Biochemist: The target is excisionase from Streptomyces: MAVPIPESLAVPSVLVSIDEAHGLLRGTPYEPSKSTIRRWIPRHGMFVRRIDGCDYVGMDELVTAHREETAARLRAAARKRERSKS

The starting minibinder is: SLLEKIEKLLDEMEEIVEKLSKSDDPYEKRKLIRNGYNALGKVIELLEENPDIDEEDAEKIVEIAEEALDKFAEEMIELAS

This is the structural model for those sequences.
């Protein structure tokens, strides 16, 4: 959150480091490790900005990726119904 | 019963969504969002652990839970703005 925002408002307004992203998502149903968050970057087309040797992502993109991963797990959990029909 | 337990969690999630719509306190909203995700996590675990829940009930559970999930995510993004 300490990264200055340029005058252009076309980009996400808040950047978080991978460490901060992990901390923000702790205690959620799909609590990702740092390596899991890094895997979301290519999977969800997230933009990564490298600042002073640390990787940052947009907060909006992070939350959107987390939402999509959580929804996928919810839907997958619901699909395990066929055994009871036997 | 299992369905009663899930229904109670879904009711909790819907109550959280309503409280989020009325709150202007970022600290309260953060706690509400975290609690909402925790309740959702319990629903997911119950579905995963209990494949005997029939397809119609599971589909309705997903529909309600996913609507709440969308609201939790929207509110989290707005807090970051």
């Amino acid at each position: 959150m300490a990264v200055p925002i340029p005058e252009s408002l076309a980009v996400p307004s808040v950047l978080v480091s991978i460490d901060e992203a992990h901390g923000l998502l702790r205690g959620t149903p799909y609590e990702p490790s740092k390596s899991t968050i890094r895997r979301w970057i290519p999977r969800h087309g997230m933009f990564v900005r490298r600042i002073d040797g640390c990787d940052y992502v947009g907060m909006d993109e992070l939350v959107t990726a987390h939402r999509e991963e959580t929804a996928a797990r919810l839907r997958a959990a619901a699909r395990k119904r066929e055994r009871s029909k036997s | 019963s299992l369905l009663e337990k899930i229904e109670k969690l879904l009711d909790e999630m819907e109550e959280i969504v309503e409280k989020l719509s009325k709150s202007d306190d970022p600290y309260e909203k953060r706690k509400l969002i975290r609690n909402g995700y925790n309740a959702l996590g319990k629903v997911i675990e119950l579905l995963e652990e209990n494949p005997d829940i029939d397809e119609e009930d599971a589909e309705k559970i997903v529909e309600i839970a996913e609507e709440a999930l969308d609201k939790f995510a929207e509110e989290m993004i707005e807090l970051a703005s």

All the structures and binding outcomes we discuss are computed predictions, and none comes from an assay. What happens when the binder takes the mutations R30I+L40G+I77L?

Structural biologist: Predicted affinity is far lower, so the starting design remains our template. In binder helix 2, Arg30 loses a light touch on target Leu24, and Leu40 loses its own on target Thr70 and Leu74. Leu77, in helix 3, meets target Asp60 and Val63 as isoleucine does. Elsewhere, binder Leu47 lets go of target Ala77 and Arg81, and binder Leu69 of target Arg67. Glycine may loosen helix 2, though its effect isn't isolated.

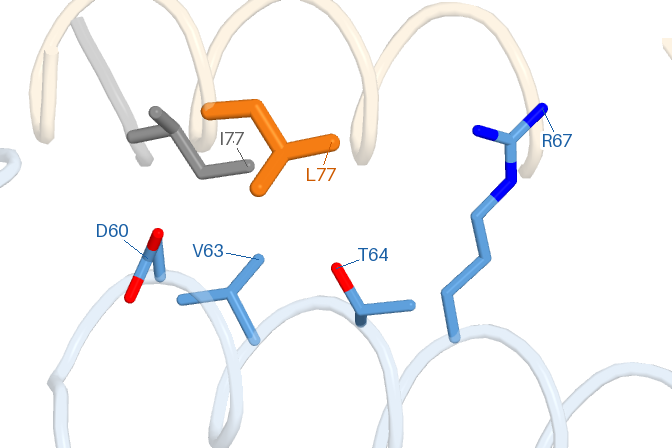
I77L is shown beside target Asp60, Val63 and Arg67, with the old side chain gray, the new one orange and target residues blue. The close-ups each come from a single predicted structure, whose polar contacts are dashed; only those that persist from model to model count as bonds in the text.

Biochemist: What about A80N alone?

Structural biologist: It is predicted to bind better and becomes the template. At the end of binder helix 3, both alanine and asparagine rest against target Met59. A polar amide may suit this end of the helix, but the contacts don't explain the gain.

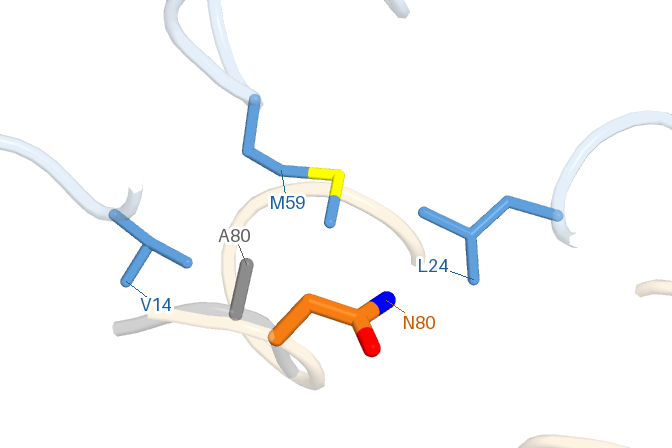
A80N is shown with target Val14, Leu24 and Met59.

Biochemist: And A73S?

Structural biologist: Predicted affinity is about the same, and the template keeps Ala73. Either small side chain on helix 3 lies against target Arg67, so the added hydroxyl seems tolerated without finding a new partner.

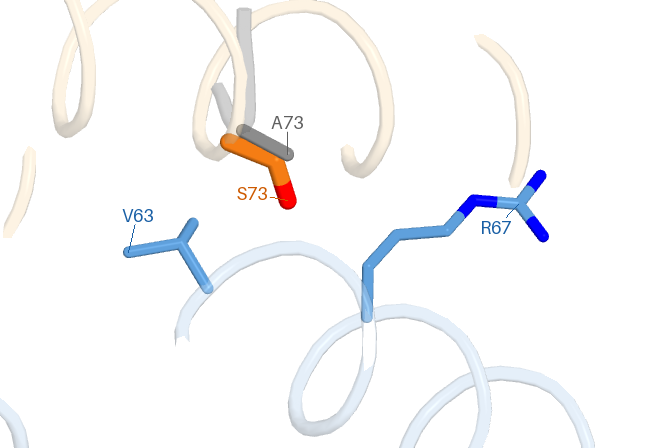
A73S appears beside target Val63 and Arg67.

Biochemist: How does P51D+E75A+N80A fare?

Structural biologist: The calculation disfavors it. In the binder's loop, the backbone hydrogen bond from Pro51 to target Arg81 gives way to a glancing contact, although binder Ile44 gains target Arg73. Position 75 has no steady partner either way, and Ala80 still meets target Met59. Undoing the helpful Asn80 is a plausible cost.

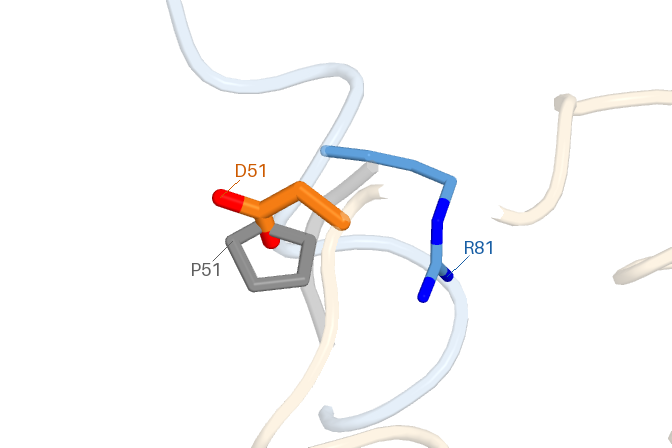
P51D is drawn next to target Arg81.

Biochemist: What does I53K+E55R+A73G+I77A do?

Structural biologist: Expected binding hardly changes, so the template stays. Lys53 in the binder's loop hydrogen-bonds to the backbone of target Ala77 and lies against Ala78, while binder Arg55 has no steady partner. Further along helix 3, the smaller Gly73 gives up target Arg67, and binder Ala77 only grazes target Met59, Asp60 and Val63. New packing by binder Leu40, Leu47 and Met76 may help offset those losses.

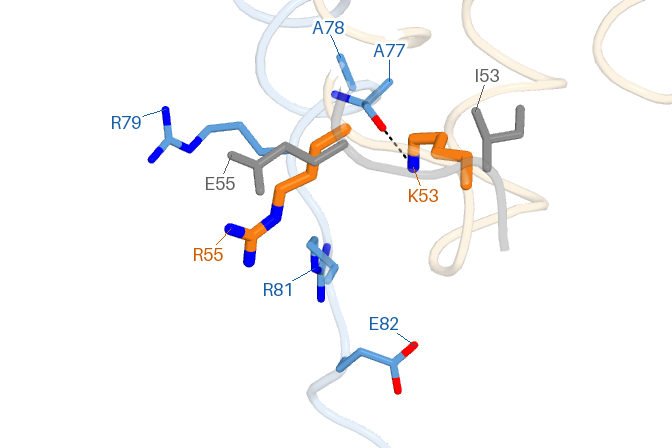
I53K+E55R is shown with target Ala77, Ala78, Arg81 and Glu82.

Biochemist: And E45I+E48W+P51N+V62M?

Structural biologist: This candidate is predicted to bind about as well as the template and isn't kept. Binder Trp48 spreads from target Ala77 to Ala76 and Lys80, and binder Met62 extends from target Leu74 to Arg75, Ala78 and Arg79. Binder Asn51 hydrogen-bonds to target Lys80 in place of the backbone bond to Arg81, and position 45 loses its brush with target Tyr30. The larger side chains cover more surface without a net benefit.

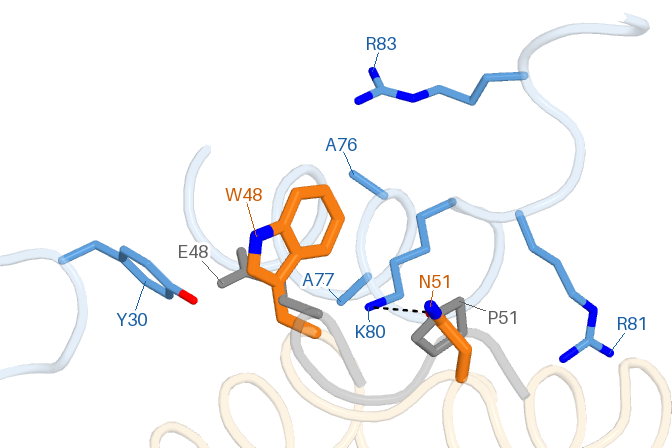
E48W+P51N appears with target Ala76, Ala77, Lys80 and Arg81.

Biochemist: What comes of E55R+V62A+L69A?

Structural biologist: It is expected to be a weaker binder. On helix 3, Arg55 gains a salt bridge to target Glu82, and Ala62 still reaches target Leu74. But shortening binder Leu69 removes its packing against target Arg67, Thr70 and Ala71. I infer that losing this nonpolar contact in the middle of the interface outweighs a charge pair at the edge.

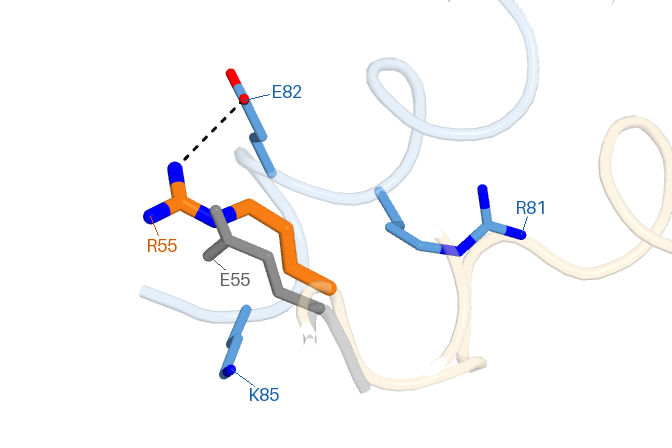
E55R is shown near target Arg81, Glu82 and Lys85.

Biochemist: How about G41L+I44F+E45V+V62Y?

Structural biologist: It is predicted to bind far worse, and the binder shifts on the target. Binder positions 41, 44 and 45 leave target Tyr30, with Leu41 and Phe44 meeting target Leu74 and Val45 meeting target Ala78. Binder Tyr62 trades target Leu74 for Arg75. Binder Ala65 also loses that leucine, while Leu47 and Glu48 lose target Ala77. The combined bulk probably doesn't fit the original arrangement.

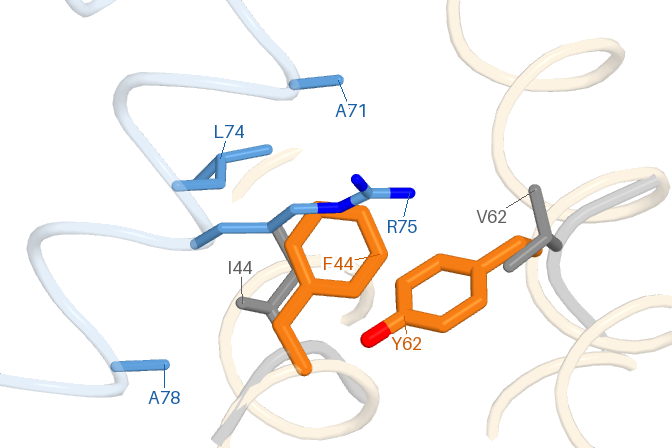
I44F+V62Y is shown around target Leu74, Arg75 and Ala78, with the old binder overlaid on the new pose.

Biochemist: What does L40Q do by itself?

Structural biologist: Predicted affinity is essentially unchanged, and Leu40 stays. The binder's leucine only skims target Thr70 and Leu74, and glutamine still skims the latter. So light a contact apparently leaves room for a polar side chain of similar size.

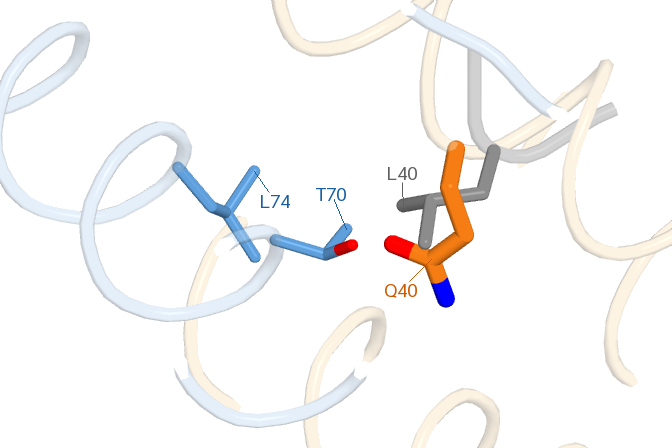
L40Q is drawn with target Thr70 and Leu74.

Biochemist: And I44L+A73E+I77Y?

Structural biologist: The calculation puts it about level with the template, which stays. Binder Leu44 keeps target Leu74 and exchanges Tyr30 for Arg73. On helix 3, Glu73 adds a hydrogen bond to target His66, and Tyr77 adds packing against target Met59. Binder Leu40 and Met76 gain contacts too, but Leu47 loses target Ala77, so gains and costs may cancel.

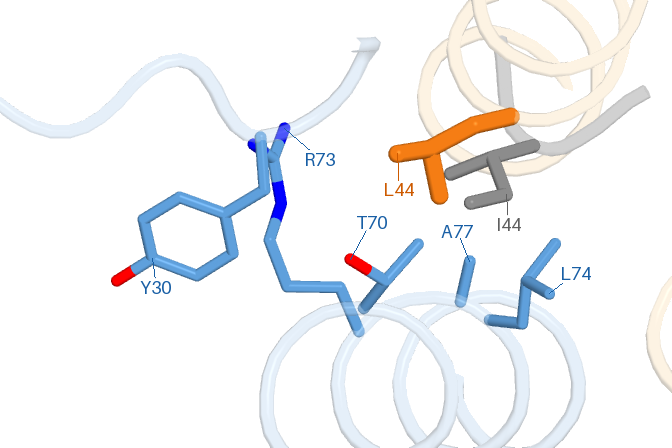
I44L appears among target Tyr30, Arg73 and Leu74.

Biochemist: What is the outcome for L47I+E48T+L69R+D70Q?

Structural biologist: Predicted affinity falls sharply, and the binder can't be placed reliably, so I can reason only from the template. There, binder Leu47 and Glu48 sit against target Ala77, and binder Asp70 pairs with target Arg67. Replacing binder Leu69 with arginine would put a positive charge beside that same target arginine while the neighboring acid disappears. That could be costly, but any of the mutations may contribute.

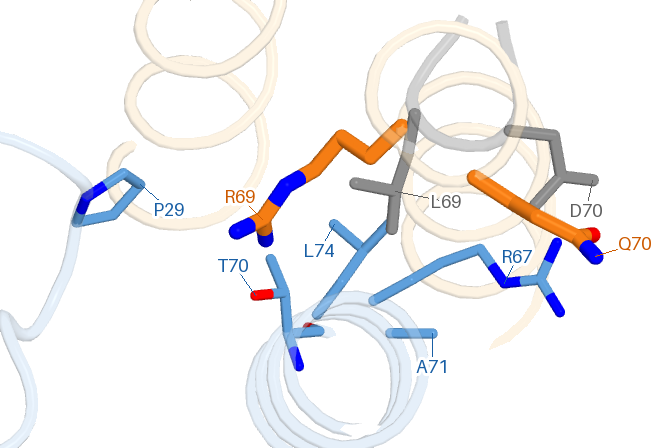
L69R+D70Q is overlaid on the template's pose beside target Arg67, Thr70 and Ala71.

Biochemist: What about A58V?

Structural biologist: It makes no real difference to predicted binding and isn't carried forward. Binder Ala58, early in helix 3, touches target Ala78. Valine also reaches target Arg81, and binder Ile44 picks up target Arg73, but the extra nonpolar contact seems to add little.

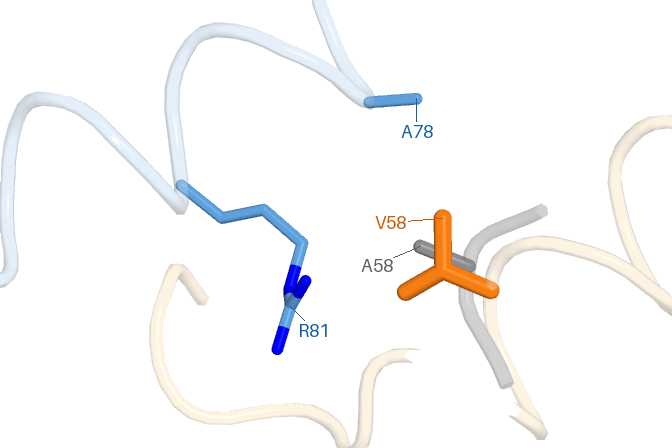
A58V is shown with target Ala78 and Arg81.

Biochemist: And I53A?

Structural biologist: Expected affinity is about the same, so the template holds. Ile53 in the binder's loop only grazes target Arg81, and alanine hydrogen-bonds to it through the backbone. That bond needs no large side chain, which may be why trimming is tolerated.

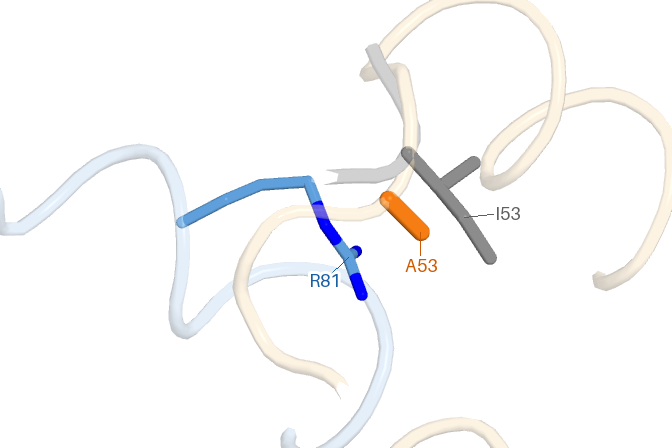
I53A appears beside target Arg81.

Biochemist: How does D25S+A58K+D70S do?

Structural biologist: Predicted affinity is higher, and all three mutations join Asn80 in the template. Binder Lys58 keeps the packing against target Ala78 and adds a hydrogen bond to its backbone. Lysine can offer its amine to a carbonyl near the end of a helix, making this a plausible source of the gain, though it isn't isolated. Binder Ser70 gives up the salt bridge to target Arg67, and loop position 25 has no steady target contact before or after.

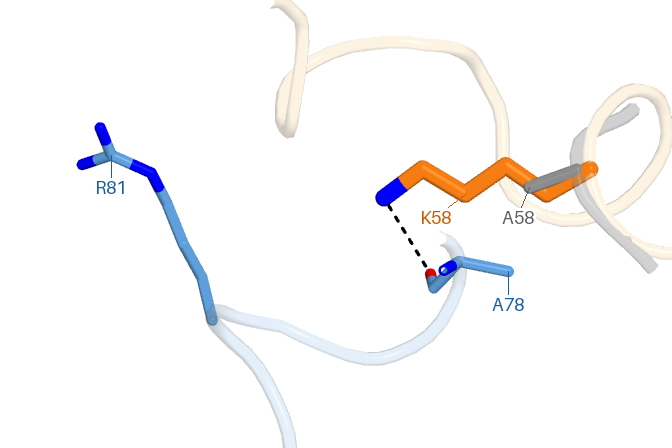
A58K is drawn with target Ala78 and Arg81.

Biochemist: What happens with G41Y+A73Q+M76I?

Structural biologist: The calculation strongly disfavors it. Binder Tyr41 covers target Thr28, Pro29 and Tyr30 and hydrogen-bonds to His66, but binder Tyr37 loses its hold on that target loop. Binder Gln73 gains a hydrogen bond to target Thr64, while binder Ile76 keeps target Val63 and loses Leu24. The new ring may displace Tyr37, and branched isoleucine may lack methionine's reach.

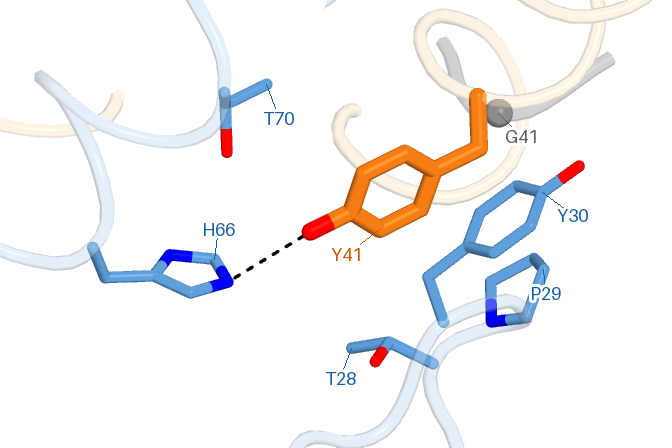
G41Y is shown with target Thr28, Pro29, Tyr30 and His66.

Biochemist: And L40E+K58I+A65Y+M76G?

Structural biologist: This candidate is expected to be a much weaker binder, with no trustworthy placement on the target. Isoleucine can't make binder Lys58's side-chain hydrogen bond, and glycine can't reproduce binder Met76's packing against target Leu24 and Val63. Binder Tyr65 might crowd target Leu74, and Glu40 would put a charge where leucine meets target Thr70. These are inferences from the template's contacts.

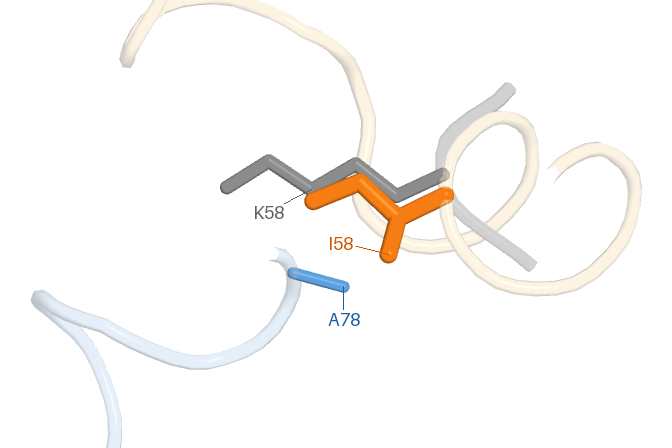
K58I is overlaid on the template's pose next to target Ala78.

Biochemist: What does I44M+P51D+E66A+A73S give?

Structural biologist: It is favored by the calculation and becomes the template. Binder Met44 lies against target Arg73 and Leu74, where isoleucine meets Tyr30 and Leu74, and its flexible chain may fit that target helix well. Binder Asp51 only brushes the target loop around Arg81, Ala66 gives up a salt bridge to target Arg75, and Ser73 keeps target Arg67. A73S is neutral alone and P51D appears in an earlier disfavored candidate, which points toward positions 44 or 66 without settling the credit.

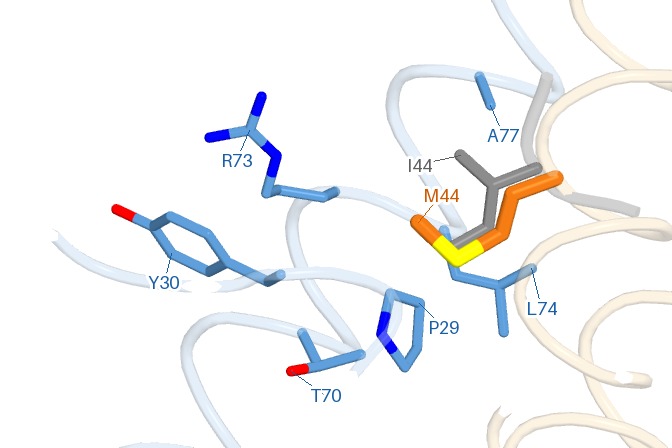
I44M appears among target Tyr30, Arg73 and Leu74.

Biochemist: How about L40V+E48S+E55V?

Structural biologist: It is predicted to bind worse. On binder helix 2, Val40 loses leucine's contact with target Pro29 and just skims Thr70, while Ser48 scarcely reaches target Ala77. Replacing binder Glu55 removes a like charge near target Glu82, but that relief apparently doesn't make up for the thinner packing.

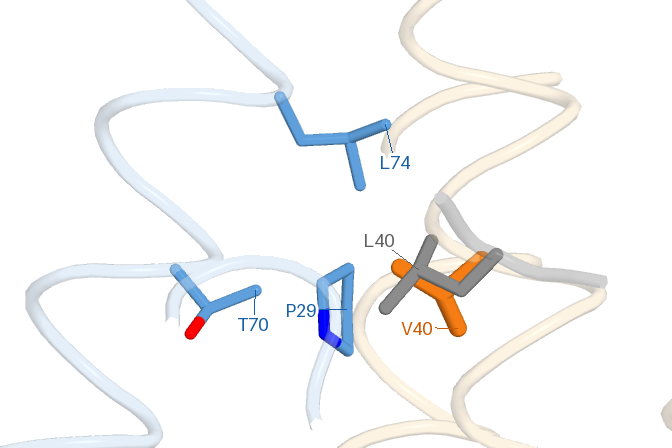
L40V is shown with target Pro29, Thr70 and Leu74.

Biochemist: And L40F+K58I+S70H?

Structural biologist: Predicted affinity is far lower, and no dependable bound arrangement emerges. Judging from the template, binder Phe40 may be too bulky beside target Pro29, and Ile58 would forfeit the hydrogen bond to target Ala78. Binder His70 adds a ring where serine lightly touches target Arg67. Their effects can't be separated.

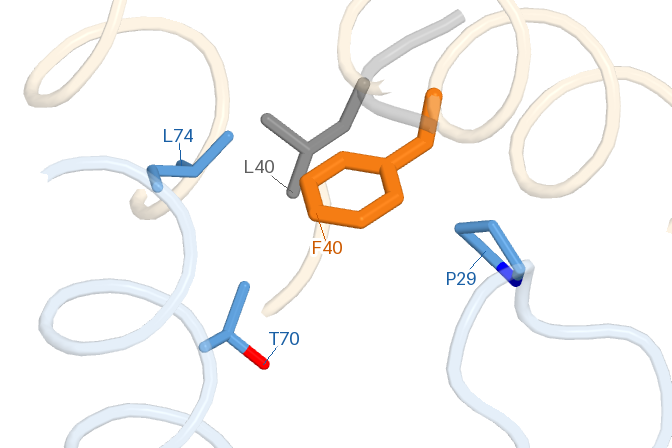
L40F is overlaid on the template's pose near target Pro29, Thr70 and Leu74.

Biochemist: Which design comes out best overall?

Structural biologist: The template carrying D25S+I44M+P51D+A58K+E66A+D70S+A73S+A80N, which has a confidently modelled interface and is predicted to bind far better than the start: SLLEKIEKLLDEMEEIVEKLSKSDSPYEKRKLIRNGYNALGKVMELLEENDDIDEEDKEKIVEIAAEALSKFSEEMIELNS

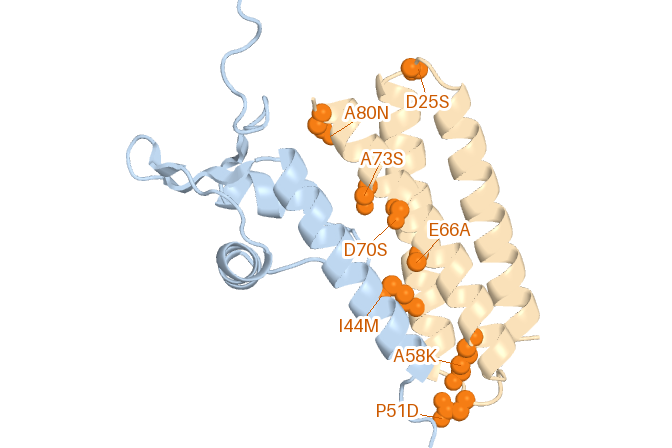
The whole complex shows the target in pale blue and the binder in pale orange, with side chains that differ from the start as orange spheres.

Biochemist: So what does this target want from a binder?

Structural biologist: The predictions favor mostly nonpolar packing along the target's helical stretch from Met59 to Ala78. Binder Met44, Val62 and Ala65 surround target Leu74, and binder Leu69 covers target Arg67, Thr70 and Ala71. Binder Tyr37 and Leu40 hold the target loop at Pro29.

At one end, the favored binder has Met76 and Ile77 against target Val63, with Asn80 beside target Met59, the only gain traced to a single mutation. At the other, binder Leu47 and Glu48 meet target Ala77, and Lys58 donates a hydrogen bond to the backbone of target Ala78. A small residue suffices at binder position 73, and the starting salt bridges from positions 66 and 70 appear dispensable.

The calculation disfavors candidates that put bulk at binder position 41, crowd target Leu74 with aromatic rings, shorten or charge binder Leu69, or replace binder Met76 or Lys58 with residues that lose their contacts. At binder position 40, glutamine is tolerated, while glycine, valine, glutamate and phenylalanine appear only in disfavored candidates. These warnings all come from combined mutations, so each is tentative. Overall, the predictions favor preserving the close fit along the target helix over simply adding contacts.